The target was a PTS EIIA type-2 domain-containing protein from Bacteria candidate phyla.

Target sequence, possibly a single domain of the protein: MEILDILHPQCVNLNLKAKTKNELFEEMVDMMAAAGLLTNKKTALAAVKEREKLMSTGIGDGVAIPHAKCNAAEHLVAAFGRTGTGINYQSLDDEPVYLIFLLVTPESESSPHVKALARISRLLKHKFLRQSLLEAKTAQEVLDIIRDEDRRI

Starting minibinder sequence: QSRKALIKKLFGYLDEMDDLLDELEEDPDEDFDDIEREVDELMEDFEDVAEDYEDVDDGDDEDMDEVSRRFDRLMRKLWRIELEEERRRRRRNQ

Predicted structure:
């Protein structure tokens, strides 16, 4: 599985307006719904919020990977977001989050869910990749950066 | 292989990675890069078996949900350990 199989160009936002973690979830879920990728926007948002309560998905170094398994999409789908102002996310390192990958996975797709989360986490370990994503100027640049690094590892 | 056999392999990989992460927490100065590389290799093997699980259709298996829950906990542990090592390396370089 390649990350671009699940990350659609319409679900890349380089200028998120959210100022809080809940606003971030709403803005990103709204983007996925507007792209026609969700069967139930309310279910997706509720599931992401509920998963976040178990343990924070802010993994440090300015990155969060909010995710949930719920029957709000027909297949696993991802969204990418970036904010310049930083969001207080209660991340592992207590630093703001600037780069966000959101995953919504049908309950029946546990194995793709695990693979996507592992793959995205491995990509985001690399400081060079995080810096390139912070500097990207277009959605296509984001997609190209992710594709090239995904194929290298 | 049956889904049961694949689930047993998945739990086995999770156990092995968890043990290696415990070693890193107890003695972070001992071969951190080598142990982290071993965890990465086990993660790749885990992903491959998870893919094989999707190819086998011999019934419902609620154990895959438990695999997913344990995986979430393992990933958070890994993220925390890697952040702590990065902080240690930055302090040594100051």
């Amino acid at each position: 599985m390649e990350i671009l199989d699940i990350l659609h160009p319409q679900c890349v936002n380089l200028n998120l307006k959210a100022k809080t973690k809940n606003e971030l979830f709403e803005e990103m879920v709204d983007m996925m719904a507007a792209a026609g990728l969700l069967t139930n926007k309310k279910t997706a948002l509720a599931a992401v919020k509920e998963r976040e309560k178990l343990m924070s998905t802010g993994i440090g170094d300015g990155v969060a990977i909010p995710h949930a398994k719920c029957n709000a999409a027909e297949h696993l789908v991802a969204a990418f977001g970036r904010t310049g102002t930083g969001i207080n996310y209660q991340s592992l390192d207590d630093e703001p989050v600037y780069l966000i990958f959101l995953l919504v996975t049908p309950e029946s797709e546990s194995s793709p869910h695990v693979k996507a989360l592992a793959r995205i986490s491995r990509l985001l370990k690399h400081k060079f990749l995080r810096q390139s994503l912070l500097e990207a100027k277009t959605a296509q640049e984001v997609l190209d950066i992710i594709r090239d690094e995904d194929r290298r590892i | 292989q049956s889904r049961k056999a694949l689930i047993k392999k998945l739990f086995g990989y999770l156990d092995e990675m968890d043990d290696l992460l415990d070693e890193l927490e107890e003695d972070p100065d001992e071969d951190f890069d080598d142990i982290e590389r071993e965890v990465d290799e086990l993660m790749e093997d885990f992903e491959d078996v998870a893919e094989d699980y999707e190819d086998v259709d011999d019934g419902d298996d609620e154990d895959m949900d438990e695999v997913s829950r344990r995986f979430d906990r393992l990933m958070r542990k890994l993220w925390r350990i890697e952040l702590e090592e990065e902080r240690r390396r930055r302090r040594r370089n100051q």

All structures and outcomes described here were computed predictions, and no affinity was measured.

The first step, E82->D in the binder's third helix, left the modelled interface about as good as before. Aspartate is shorter than glutamate but has the same charge, and it kept the salt bridge to target K125. Nearby, binder W79 lost its hydrogen bond to target S121 and gained contact with target L124 and K125. The starting sequence remained the working design, the best so far and the basis for the next mutation.

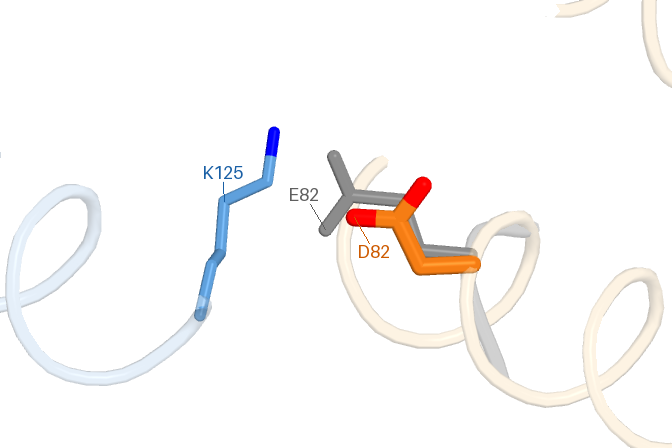
E82->D beside target K125, with the old side chain in gray, the new one in orange and the target in blue. Only one of the repeated predictions is pictured each time, with dashes for its possible hydrogen bonds; the text goes by what most predictions agree on, which may be fewer bonds.

F71->P, also in helix 3, underperformed in silico and was dropped. The phenylalanine ring had rested against V114, L117 and A118, a nonpolar patch on a target helix, whereas proline reached only V114. The smaller hydrophobic footprint was a likely cause. Proline also lacks the backbone NH needed for helical hydrogen bonding, which may have added to the cost.

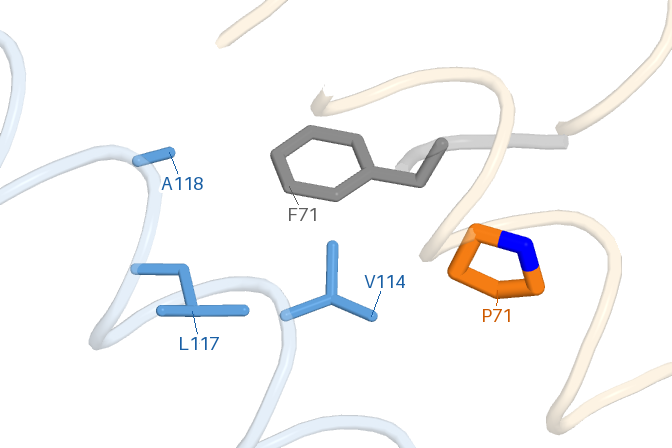
F71->P with target V114, L117 and A118.

In helix 2, E51->R made no appreciable difference to the prediction. The glutamate had lain along target K115 and formed a salt bridge with it, while arginine put a positive charge beside that lysine. Trading attraction for repulsion might have been costly, so the result suggested that this pairing contributed little. E51 was retained.

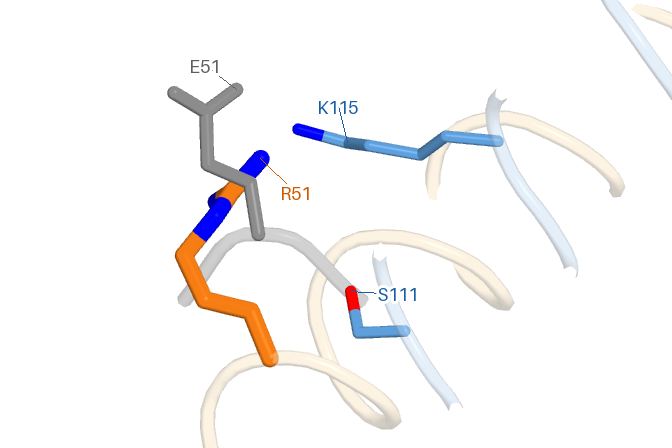
E51->R with target S111 and K115.

E82->S performed on a par with the working design in silico and was not adopted. The small, neutral serine made no lasting contact with the target, so the salt bridge to target K125 disappeared, as did the hydrogen bond between binder W79 and target S121. A negative charge at position 82 thus appeared dispensable.

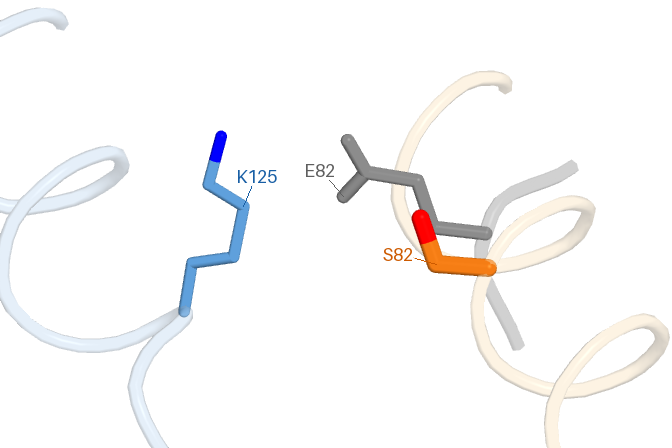
E82->S shown with target K125.

The next mutation, E54->A in helix 2, was expected neither to help nor to hurt. Glutamate had leaned against target S111 and P112, near the beginning of a helix, and alanine only grazed S111. In this pose, the longer side chain seemed to add little. The working design stayed as it was.

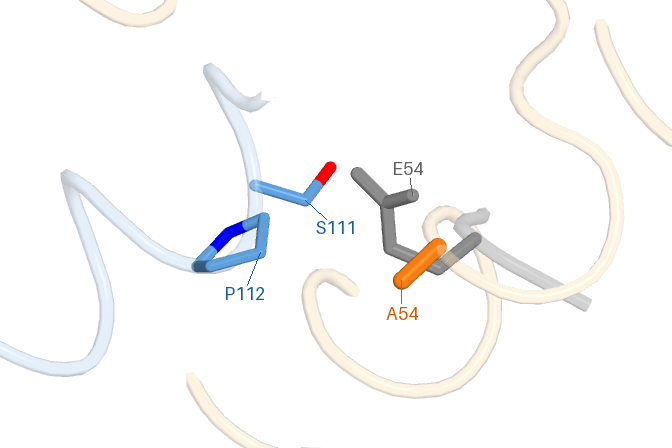
E54->A with target S111 and P112.

With E36->R, earlier in helix 2, the modelled interface deteriorated sharply. The glutamate had made only glancing contact with target K125. The mutant could not be placed reliably on the target, leaving no new contacts to interpret. Repulsion between arginine and the lysine was a possible cause, although so faint an original contact did not explain the size of the loss. The mutation was discarded.

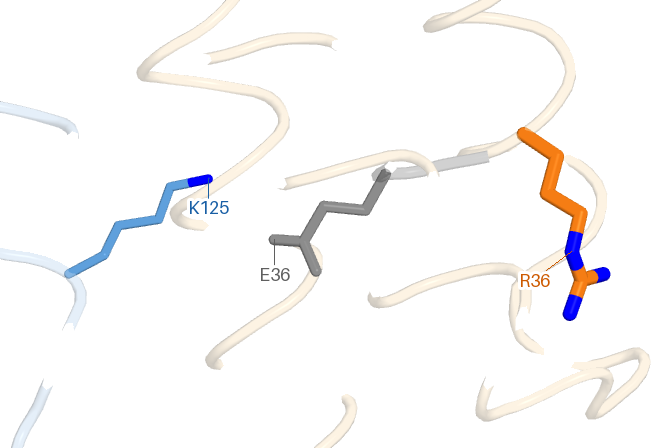
E36->R near target K125, with the variant laid onto the earlier design's pose.

E44->I, in the same helix, left the predicted outcome essentially unchanged. Glutamate had just brushed target R122, and the branched, nonpolar isoleucine settled against it more fully. Elsewhere, binder E51 lost its close packing with target K115. The added contact brought no net benefit, and the mutation was not kept.

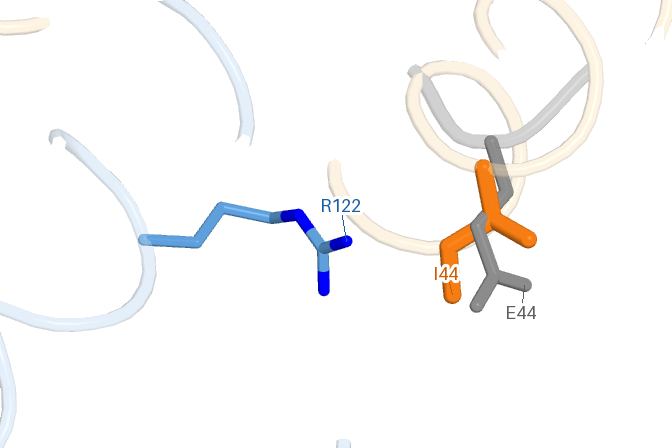
E44->I beside target R122.

M64->R, in helix 3, outperformed the working design in silico by a wide margin and replaced it. Methionine had sat against target S110 and S111, while arginine only skimmed target E107 and S110, so local contacts did not explain the gain. Helix 2, however, engaged differently. Binder D40 switched its salt bridge from target K125 to R122, binder E47 gained a backbone hydrogen bond to target S111 and contact with target V114, and binder M43 and E47 both left target A118. The benefit may have come from this wider rearrangement.

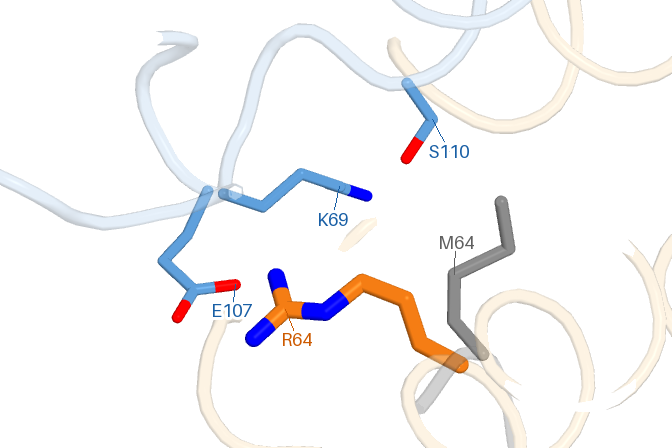
M64->R with target K69, E107 and S110, the old binder laid onto the new pose.

R64->L was expected to hurt badly, and arginine stayed. Leucine nestled against target S110 and S111 much as methionine had, and the pose shifted. Binder D40 returned from target R122 to K125, while binder E47 exchanged its new interactions with target S111 and V114 for those with A118 and R122. This reversal suggested that a hydrophobic residue at position 64 drew the binder toward its earlier, less favorable arrangement.

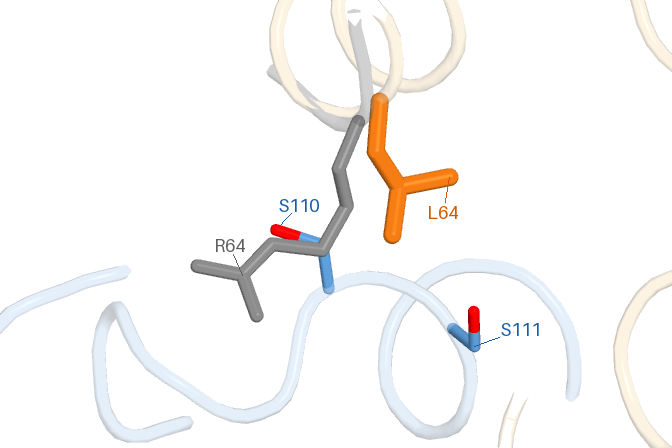
R64->L with target S110 and S111, the old binder superimposed on the new pose.

After E54->D, the modelled interface improved. With R64 present, binder E54 had already been touching target E109 and hydrogen bonding to the backbone of target S110 and S111. Aspartate preserved all of this and also fitted against S110. The first turn of a helix exposes backbone NH groups that suit a carboxylate, and the shorter side chain probably capped them with less freedom to move. Although binder R64 now lay near the like charge of target K69, D54 joined it in the working design.

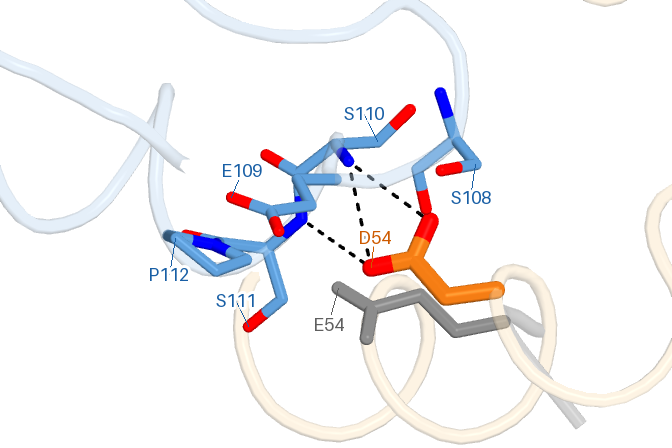
E54->D beside the target stretch from S108 to P112.

E82->M neither outperformed nor underperformed this design in silico, and was set aside. By now the glutamate made only marginal contact with target K125, and methionine did the same. Binder D40 lost its salt bridge to target R122, and binder W79 its packing against target S121, without evident cost. Position 82 again seemed indifferent to side-chain chemistry.

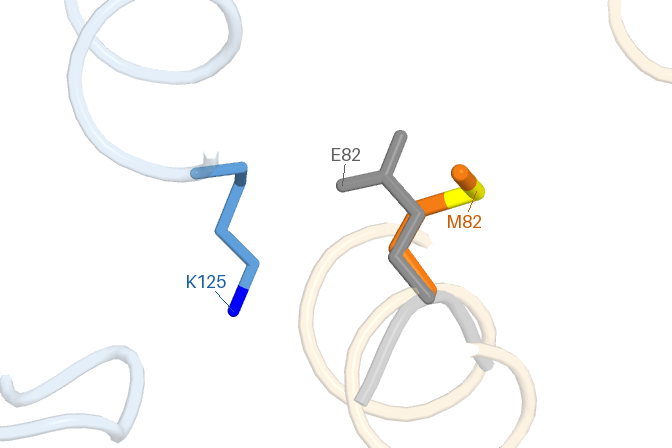
E82->M shown with target K125.

The modelled interface deteriorated with W79->F in helix 3. Tryptophan had spanned target I59, L117 and S121 and hydrogen bonded to S121. Phenylalanine still met I59 and S121 and picked up target L92, but it lost L117 and the hydrogen bond, while binder R80 lost contact with L92. The site apparently favored the larger indole ring and its NH donor, so tryptophan was kept.

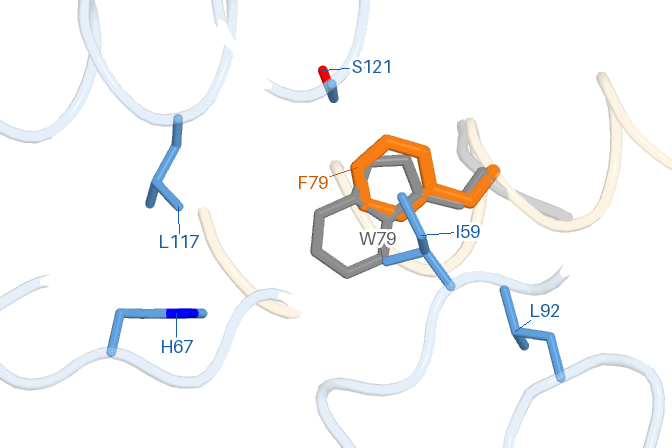
W79->F among target I59, H67, L92, L117 and S121.

R64->L, this time alongside D54, again underperformed heavily in silico and was rejected. It removed the positive charge near target K69, which might have looked like a relief, and left leucine in light contact with target K69 and S110. These small local changes did not account for the loss, but the preference for arginine over leucine had now held in both backgrounds.

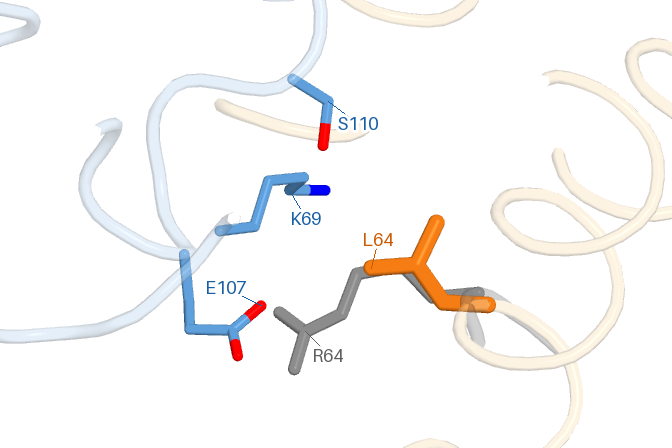
R64->L with target K69, E107 and S110.

D54->A was expected to hurt severely, so aspartate remained. Alanine gave up the hydrogen bonds to the backbone of target S110 and S111 and the snug fit against target E109 and S110, scarcely reaching S111. The salt bridge between binder D40 and target R122 also vanished. Alanine had been harmless here in the starting design, which suggested that position 54 became important once it was placed to cap the target helix. A neutral result need not carry over to a new background.

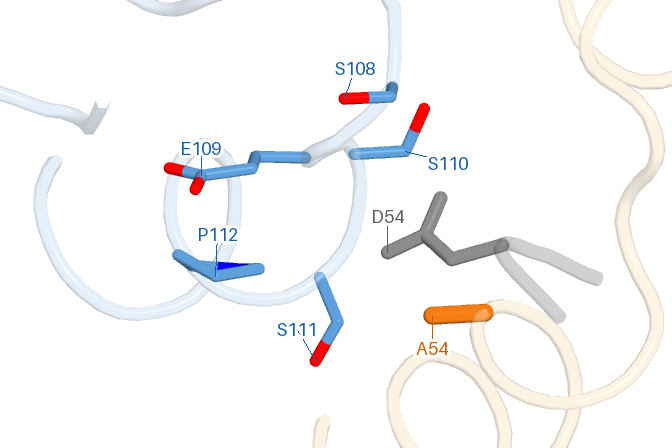
D54->A with target S108, E109, S110, S111 and P112.

In helix 3, D72->W caused a large deterioration of the modelled interface. Aspartate had lain against target R51, forming a salt bridge with it and a hydrogen bond with target H67. Tryptophan instead spread across target M55, T57, I59, H67 and L117, while binder W79 lost contact with L117 and binder R80 with target L92. The extra bulk seemingly could not replace the polar interactions and may have crowded its neighbors. D72 was retained.

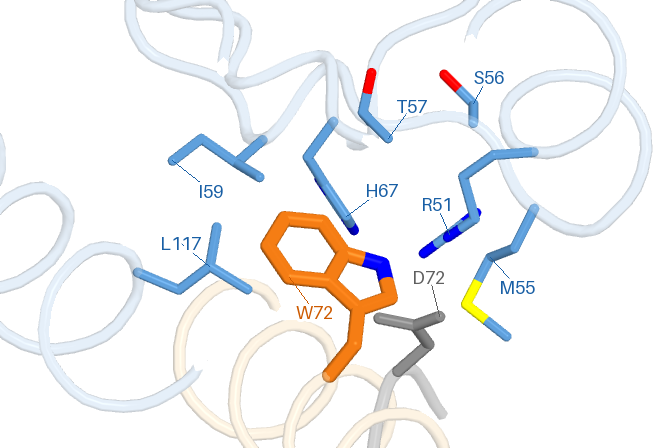
D72->W among target R51, M55, T57, I59, H67 and L117.

E86->Q, farther along helix 3, was neutral in silico. The glutamate had no persistent partner on the target, and its uncharged counterpart only brushed target D61 and K125. Such a peripheral position plausibly had little to gain or lose from removal of a charge, and the mutation was not carried forward.

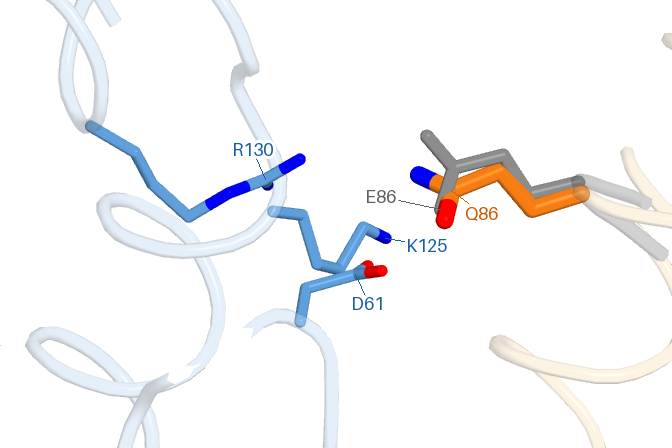
E86->Q with target D61, K125 and R130.

D54->Q underperformed in silico and was not adopted. Glutamine still hydrogen bonded to the backbone of target S111, but lost the bond to target S110 and the close fit with target E109 and S110. A new salt bridge between binder E82 and target K125 did not compensate. Being longer and uncharged, glutamine probably made a poorer helix cap than aspartate.

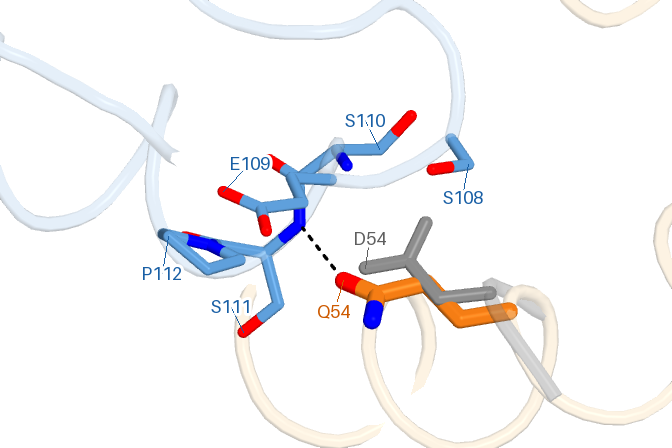
D54->Q beside target residues S108 to P112.

L83->R, in helix 3, was expected to hurt. Leucine had rested on the target loop residues G60 and L92. Arginine kept L92, lay against target D93 and formed salt bridges with target D61 and D93, but it lost G60. The new charge pairs may not have repaid the cost of desolvating and ordering a long, flexible side chain. Leucine stayed.

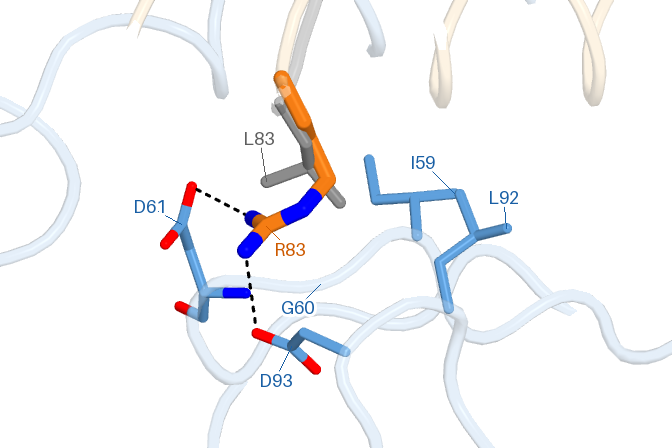
L83->R among target I59, G60, D61, L92 and D93.

The best design overall carried M64->R + E54->D and far outperformed the starting design in silico, with a confidently predicted interface.

Final sequence: QSRKALIKKLFGYLDEMDDLLDELEEDPDEDFDDIEREVDELMEDFEDVAEDYDDVDDGDDEDRDEVSRRFDRLMRKLWRIELEEERRRRRRNQ

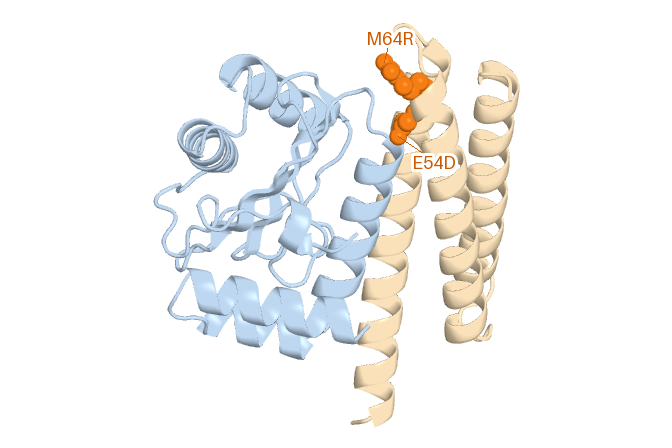
The whole final complex, with the target in pale blue, the binder in pale orange and the side chains from M64->R + E54->D as orange spheres.

For this target, the predictions favored a binder that combined nonpolar packing with well-placed polar groups. On binder helix 3, they favored phenylalanine at 71 against target V114 and L117, tryptophan at 79 to reach target I59 and L117 and hydrogen bond to S121, and leucine at 83 against target G60 and L92. They preferred aspartate both at 54, facing the backbone of target S110 and S111, and at 72, paired with target R51 and H67. Arginine at 64 was strongly preferred to methionine or leucine, possibly through its influence on the pose. Glutamate at 36, which formed a salt bridge with target K125 in the final model, was also worth keeping.

The predictions argued against proline at binder position 71, a smaller ring at 79, a bulky aromatic at 72, arginine at 36 or 83, and an uncharged residue at 54 once R64 was present. Binder positions 44, 51, 82 and 86 tolerated the substitutions tried without gaining from them. Extra contacts or salt bridges were not enough in themselves, and the favored designs preserved the aromatic contacts and acidic anchors together.